Tuning a nanobody against the autoproteolytic subunit of DNA polymerase V

The target is the autoproteolytic subunit of an alphaproteobacterial DNA polymerase V, an error-prone enzyme that copies past DNA damage.

Target sequence: MNKNDGDIEGGLTPIPYLLSRISAGFPSPADDYIENNLSLSELLIRNHLSTFLMKTSGDSMIDVGINDGDILVVDRSIEAKNRDIVIAILEGNLTVKRLLFKTNGLVVLKSENTAYKDIKIPESTDLEIWGVVTSVIHQFIK

Starting nanobody: QVQLQESGGGLVQAGGSLRLSCAASGSITLADMWGWYRQAPGKQREFVAISLGNVIDYAGSVKGRFTISRDNAKNTVYLQMNSLEPEDTAVYYCNVVKGKDDYWGQGTQVTVSA

The predicted pose of the binder on its target:
């Protein structure tokens, strides 16, 4: 049985205090004290100014390894392409889905969980692709 | 290019309230992220509140006392600050993330007297 009647489930919460240190768009006096061993951010973040972290809830993307409580690395500078995993704003609600462009011009937001229905997007729908998910961080100790 | 203008700061006694406003010079949509930050003397700038689409979140120290709201038609965000404490004294900054660009206001002073 499907989870509920909503096409949108779970939640996404930006993590702004961590992003401000990464983006370099928010000055911090503490930046002078982190002088080496930045290799993790170099691995995960292509563009610090356009990269955001979001905490997820729900299980709609579990088949691609996105679990409840995971942190998504999201890049707003990337133009979303077919089959990208994206953060979408649909009628004001943030959700993580796989973006599909169908040959007839139909846009579909696909959950990577067979318990959820695909969301077909009419051309007039208030859909915004907020950013492209580039990485998932799954923490065992929180 | 977006310009941000904060207003509503001032001097208030502990237990009092203030409402901050921040007006943007350009169109701000639900995909754009509003934020409030603050910086007390001798401290680092810290997160206060954020609004993106229907998502709203607060720093733990202000949760339950502060409320962020937005008026999309006016391209304006508000911060209602209730039950103010002396520890809330700071310069408050409005922030907008629009696309890959990050915009900041010049700040407005809030001073809470005992």

The site spans target strands carrying Phe52, Leu94 and Trp130, with nearby loops and a helical stretch around Ser50. At the start, the binder's CDR1 meets target Phe52, Glu128 and Trp130, CDR2 lies against target Pro14 and Gly92 to Leu94, and CDR3 reaches target Ser50, Phe52 and Arg76. Numbering is sequential along each chain and follows no antibody scheme.

All structures and outcomes here are computed predictions, not measurements. Each variant makes one swap in the baseline, the best binder so far.

1. Does G53Q impair binding to the target? Prediction: Yes, severely. In CDR2, the binder's Gly53 only grazes target Gly92 and Leu94, and with glutamine the binder has no reliable placement. A long polar side chain may not fit here.

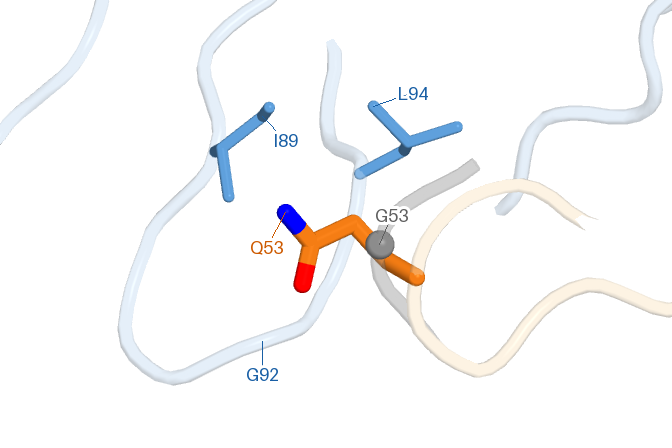
G53Q near target Ile89, Gly92 and Leu94, with the old side chain gray, the new one orange and target residues blue. These views use one predicted model apiece and draw its polar contacts as dashes; the discussion ignores those that don't recur across predictions.

2. Judge the L30F variant: does binding drop? Prediction: No, it holds steady. The binder's Leu30, in CDR1, brushes target Ile89 and Gly92, while phenylalanine brushes only Ile89. Neither packs firmly, which may explain the indifference. The baseline keeps leucine.

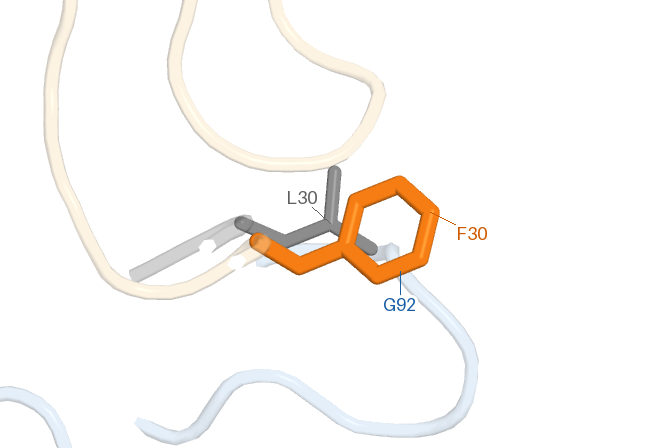
L30F beside target Gly92.

3. Would the G53I variant bind less well than the baseline? Prediction: Yes, far less well. Glycine's light touch on target Gly92 and Leu94 gives way to a complex that cannot be modelled with confidence. Since nonpolar isoleucine fares like polar glutamine, bulk is the likelier problem.

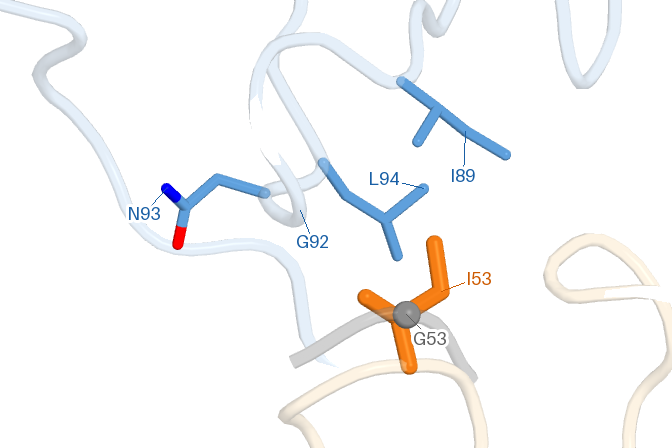
G53I with target Ile89, Gly92, Asn93 and Leu94.

4. Does L52V weaken binding? Prediction: Yes, binding is impaired. The binder's Leu52, in CDR2, rests against target Pro14, Leu94 and Trp130. Valine keeps only Trp130, and the backbone hydrogen bond from binder Gly99 to target Arg76 also disappears. The shorter side chain seems unable to span this hydrophobic patch.

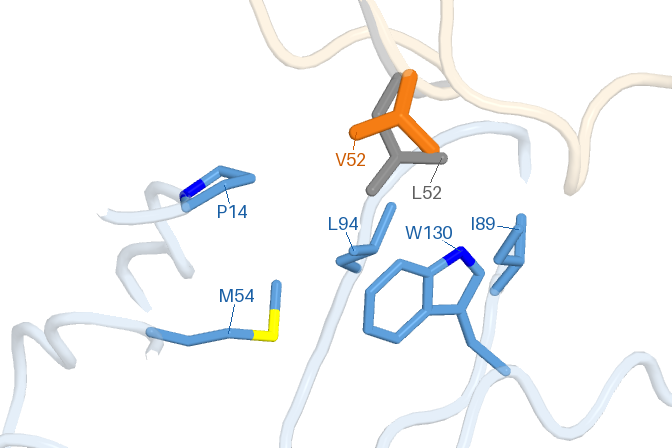
L52V among target Pro14, Leu94 and Trp130.

5. Judge the G53A variant: does binding fall? Prediction: No, it climbs. Where glycine skimmed target Gly92 and Leu94, alanine packs against target Ile89, suggesting a space that takes a methyl group but little more. Binder Asn54 trades its packing and side-chain hydrogen bond at target Gly92 for packing against Asn93 and a bond to the Leu94 backbone, while binder Ile50 leaves target Pro14. G53A joins the baseline.

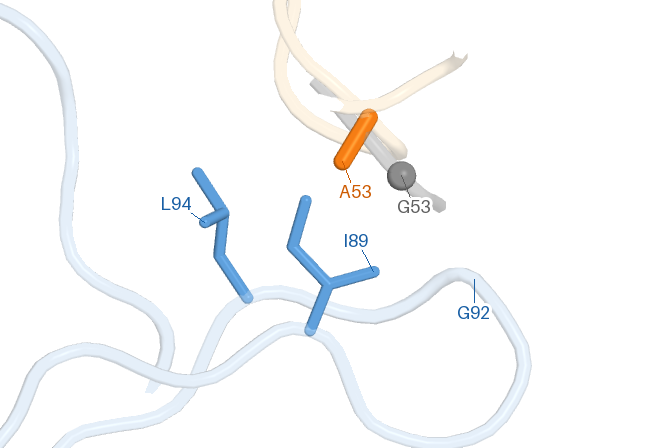
G53A with target Ile89, Gly92 and Leu94.

6. Would the D57Y variant bind less well than the baseline? Prediction: Yes, less well. The binder's Asp57, in CDR2, now only just reaches target Pro16, whereas tyrosine lies against target Thr13. That added packing does not explain the loss.

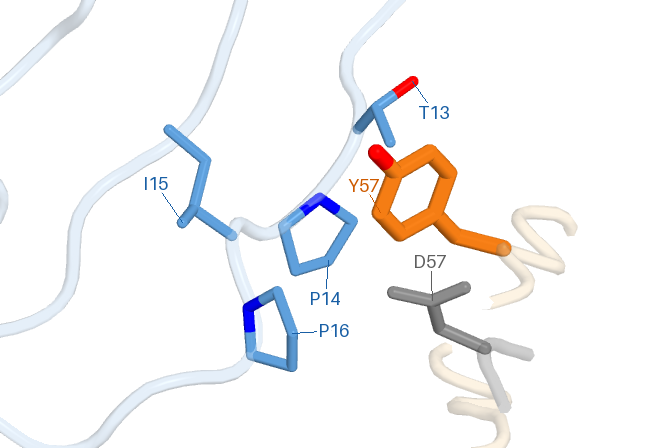
D57Y beside the target stretch from Thr13 to Pro16.

7. Does V55I impair binding? Prediction: Yes, it does. The binder's Val55, in CDR2, contacts target Pro16 and Leu94. Isoleucine keeps Leu94 but exchanges Pro16 for target Leu12 and Pro14. The larger side chain may fit this surface less comfortably, even though it finds new neighbors.

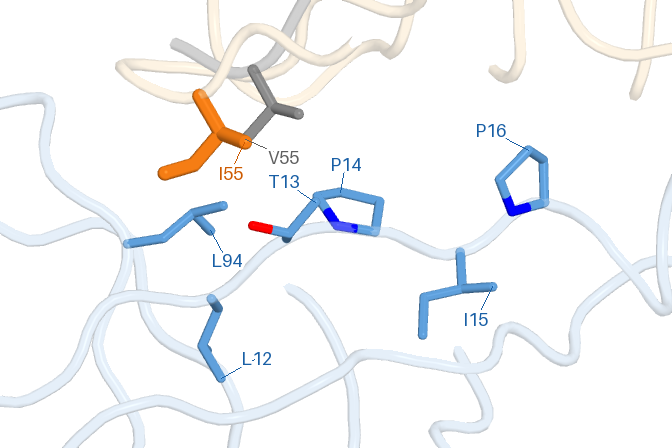
V55I with target Leu12, Pro14, Pro16 and Leu94.

8. Judge the A31G variant: does binding drop? Prediction: No, it stays about level. The binder's Ala31, in CDR1, hydrogen-bonds to target Trp130 through its backbone, and glycine does the same. Elsewhere, binder Val55 picks up target Leu12. The methyl group appears dispensable, but the baseline retains alanine.

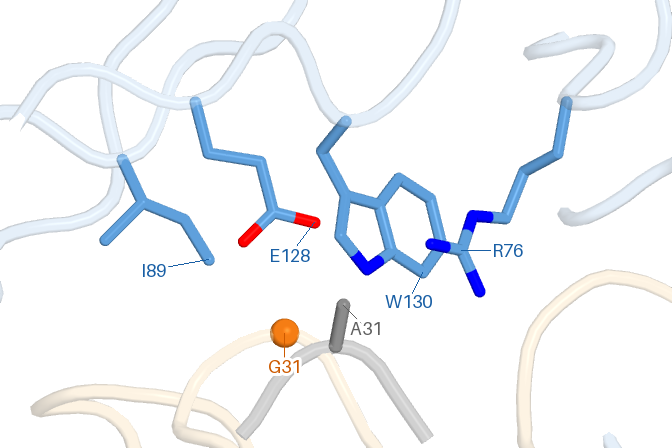
A31G near target Arg76, Glu128 and Trp130.

9. Would L52V, now alongside Ala53, bind less well than the baseline? Prediction: Yes, far less well. Binder Leu52 packs against target Pro16, Leu94 and Trp130, but valine merely skims Pro14, Leu94 and Trp130. The binder shifts, and its Asn54 returns toward target Gly92, giving up the Asn93 packing and Leu94 backbone bond. Leucine's reach may help hold CDR2 in its new arrangement.

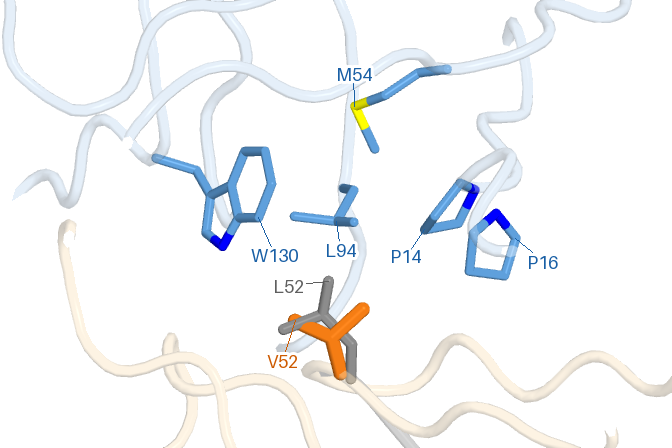
L52V with target Pro14, Pro16, Leu94 and Trp130.

10. Does K100I impair binding? Prediction: No, it improves binding. The binder's Lys100, in CDR3, lies against target Leu49 and Ser50, while isoleucine keeps only Ser50, so the contacts alone do not explain the gain. Removing a positive charge near target Arg76 may help, as may a less flexible side chain. K100I joins G53A in the baseline.

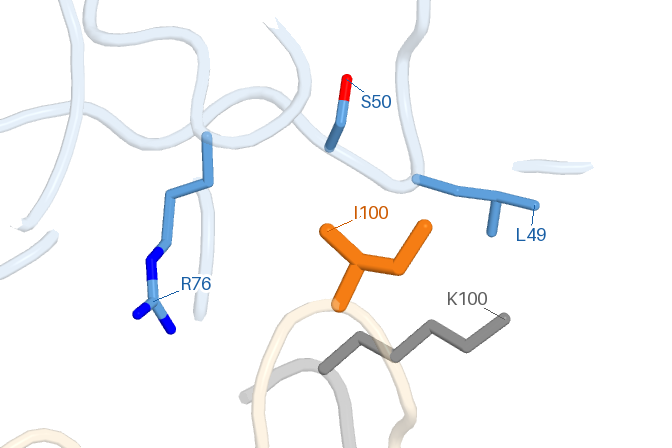
K100I beside target Leu49, Ser50 and Arg76.

11. Judge the D57L variant: does binding fall? Prediction: Yes, it falls. In this baseline, binder Asp57 has no lasting contact with the target. Leucine settles against target Thr13 and Pro16, and binder Ala53 gains target Leu94. As with tyrosine, new packing brings no benefit, perhaps because this position suits a small polar group.

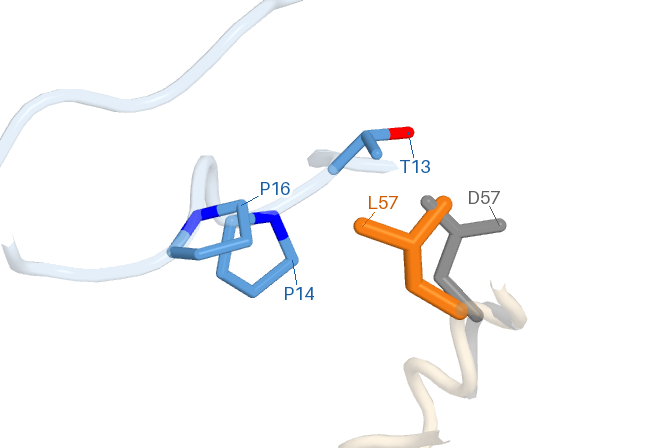
D57L near target Thr13, Pro14 and Pro16, with the old binder overlaid on the new pose.

12. Would the D57G variant bind less well than the baseline? Prediction: Yes, less well. Neither aspartate nor glycine keeps a stable touch on the target, yet the binder moves. Direct contacts offer no explanation, though glycine's flexibility could loosen the end of CDR2.

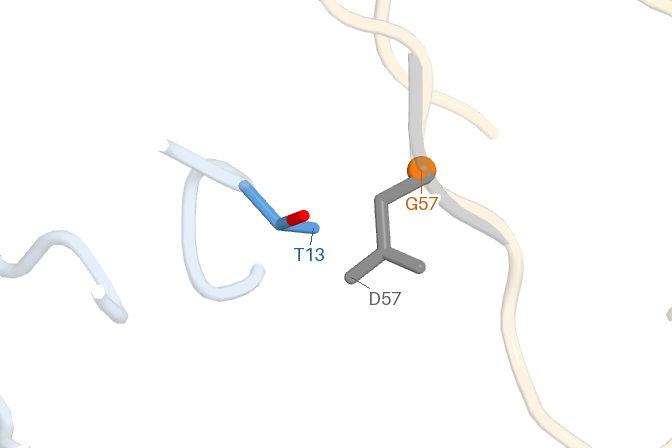
D57G near target Thr13, with the old binder overlaid on the new pose.

13. Does L52R weaken binding? Prediction: Yes, drastically. Binder Leu52 sits against target Leu94 and Trp130, and with arginine no dependable bound arrangement emerges. Burying a long, charged side chain against these nonpolar residues is probably too costly.

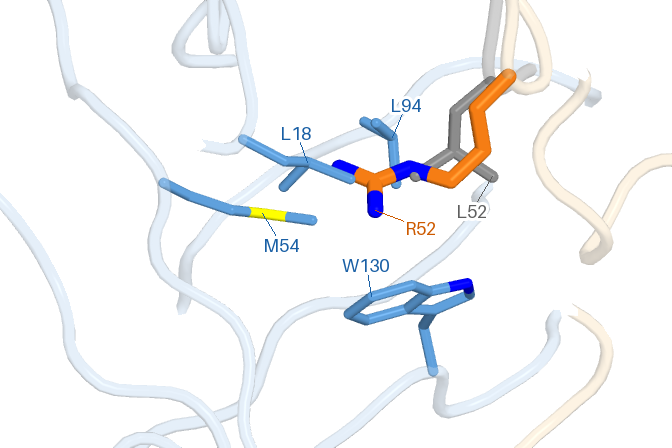
L52R among target Leu18, Met54, Leu94 and Trp130, with the variant placed on the earlier design's pose.

14. Judge the N54F variant: does binding drop? Prediction: Yes, it drops. The binder's Asn54 packs against target Asn93 and hydrogen-bonds to it and to the target's Leu94 backbone. Phenylalanine keeps the backbone-to-backbone bond with target Gly92 and packs there instead as the binder shifts. Its ring cannot replace the amide's hydrogen bonds, the likely source of the loss.

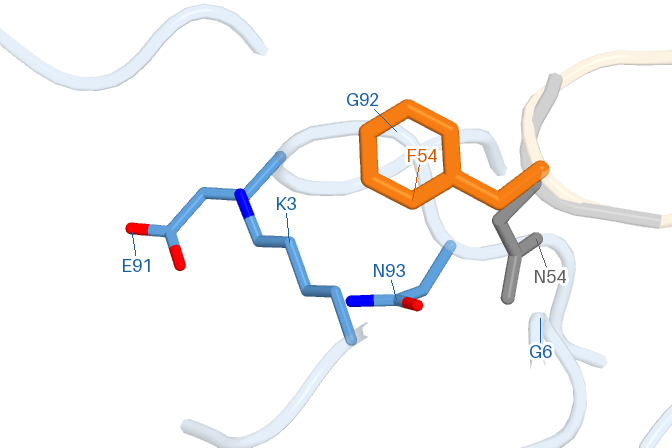
N54F near target Glu91, Gly92 and Asn93, with the old binder overlaid on the new pose.

15. Would the A31D variant bind less well than the baseline? Prediction: Yes, much less well. Binder Ala31 offers a backbone hydrogen bond to target Trp130, but with aspartate the binder cannot be placed convincingly. Repulsion from nearby target Glu128 is a plausible cause, possibly along with crowding.

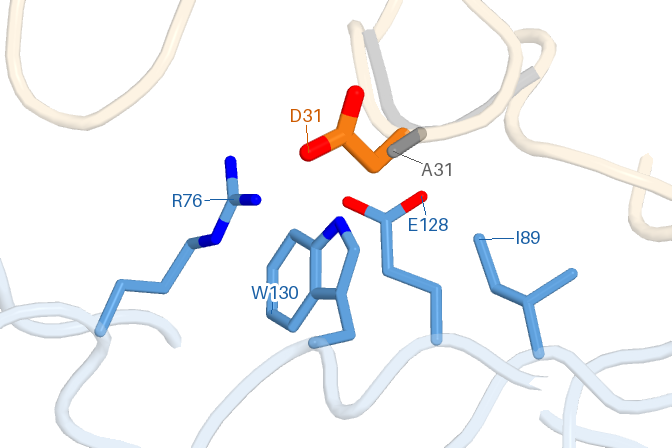
A31D near target Arg76, Glu128 and Trp130, with the variant placed on the earlier design's pose.

16. Does I56L impair binding? Prediction: No, binding is left about intact. Neither side chain at this CDR2 position engages the target consistently, which may be why the similar residue is tolerated even though the binder repositions. The baseline keeps Ile56.

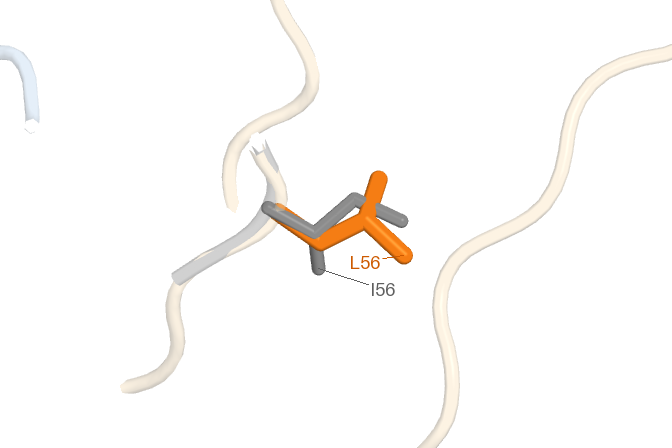
I56L, with the old binder overlaid on the new pose and no target residue close enough to draw.

17. Judge the A31L variant: does binding fall? Prediction: Yes, it falls. Leucine preserves alanine's backbone bond to target Trp130 and adds packing against target Glu128 and Trp130, while binder Leu30 gains target Ile89. The binder also shifts, so making room for the larger side chain may cost more than the packing returns.

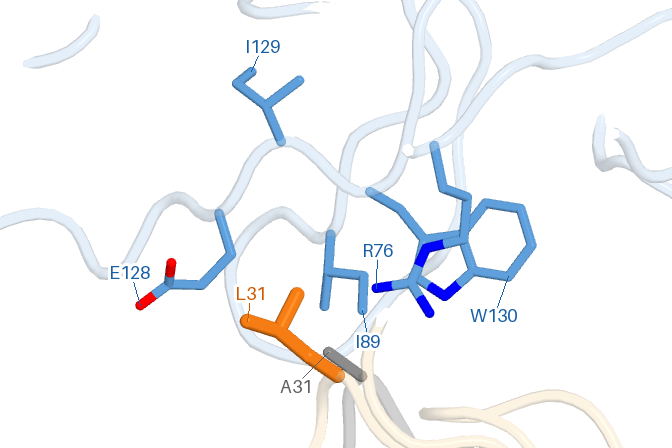
A31L with target Ile89, Glu128 and Trp130.

18. Would the D57N variant bind less well than the baseline? Prediction: No, about as well. Where binder Asp57 has no persistent partner, asparagine rests against target Thr13 and hydrogen-bonds to the target's Pro14 backbone. The negative charge seems unnecessary if size and polarity are preserved. The baseline keeps aspartate.

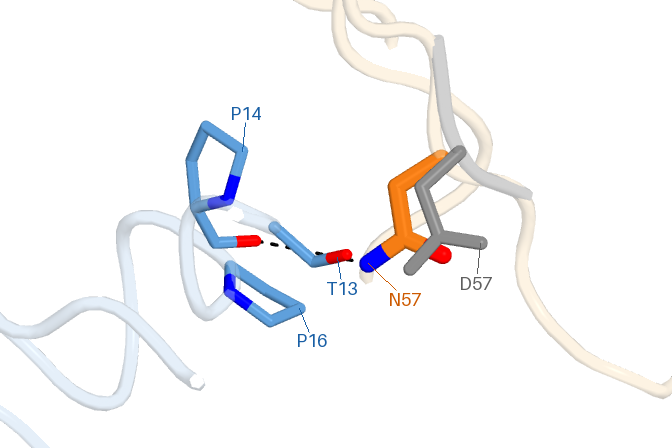
D57N near target Thr13, Pro14 and Pro16, with the old binder overlaid on the new pose.

The best design carries G53A and K100I. It is predicted to bind far better than the starting nanobody, with moderate confidence in its modelled interface.

Final sequence: QVQLQESGGGLVQAGGSLRLSCAASGSITLADMWGWYRQAPGKQREFVAISLANVIDYAGSVKGRFTISRDNAKNTVYLQMNSLEPEDTAVYYCNVVKGIDDYWGQGTQVTVSA

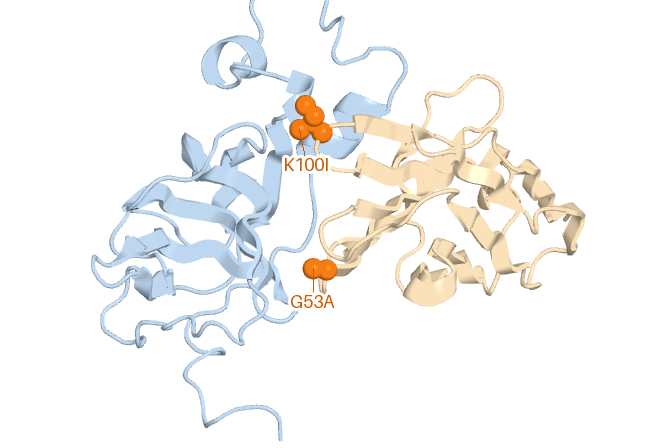
The whole final complex, with the target pale blue, the binder pale orange and the G53A and K100I side chains as orange spheres.

What does this target want from a binder? The predictions favor a closely fitted CDR2. Binder position 52 does best with leucine, nonpolar and long enough to cover target Leu94 and Trp130. Position 53 favors alanine's small methyl group against target Ile89. Position 54 favors asparagine, which hydrogen-bonds along target Gly92 to Leu94, and position 55 prefers valine to isoleucine against target Leu94. At position 57, a small polar residue, aspartate or asparagine, fares best.

Outside CDR2, the predictions favor alanine or glycine at binder position 31, whose backbone bonds to target Trp130, and isoleucine over lysine at position 100, beside target Ser50. Binder Met33 and Val97 cover target Phe52, and the binder's Gly99 backbone bonds to target Arg76, although no swap tests these positions. Binder positions 30 and 56 tolerate the hydrophobic replacements tried.

The predictions argue against bulk at binder position 53, a shorter or positively charged side chain at 52, an aromatic ring in place of the amide at 54, an acidic or large residue at 31, and glycine or a large hydrophobic residue at 57. Extra contact alone is a poor guide here, since several swaps add packing and still lower predicted binding.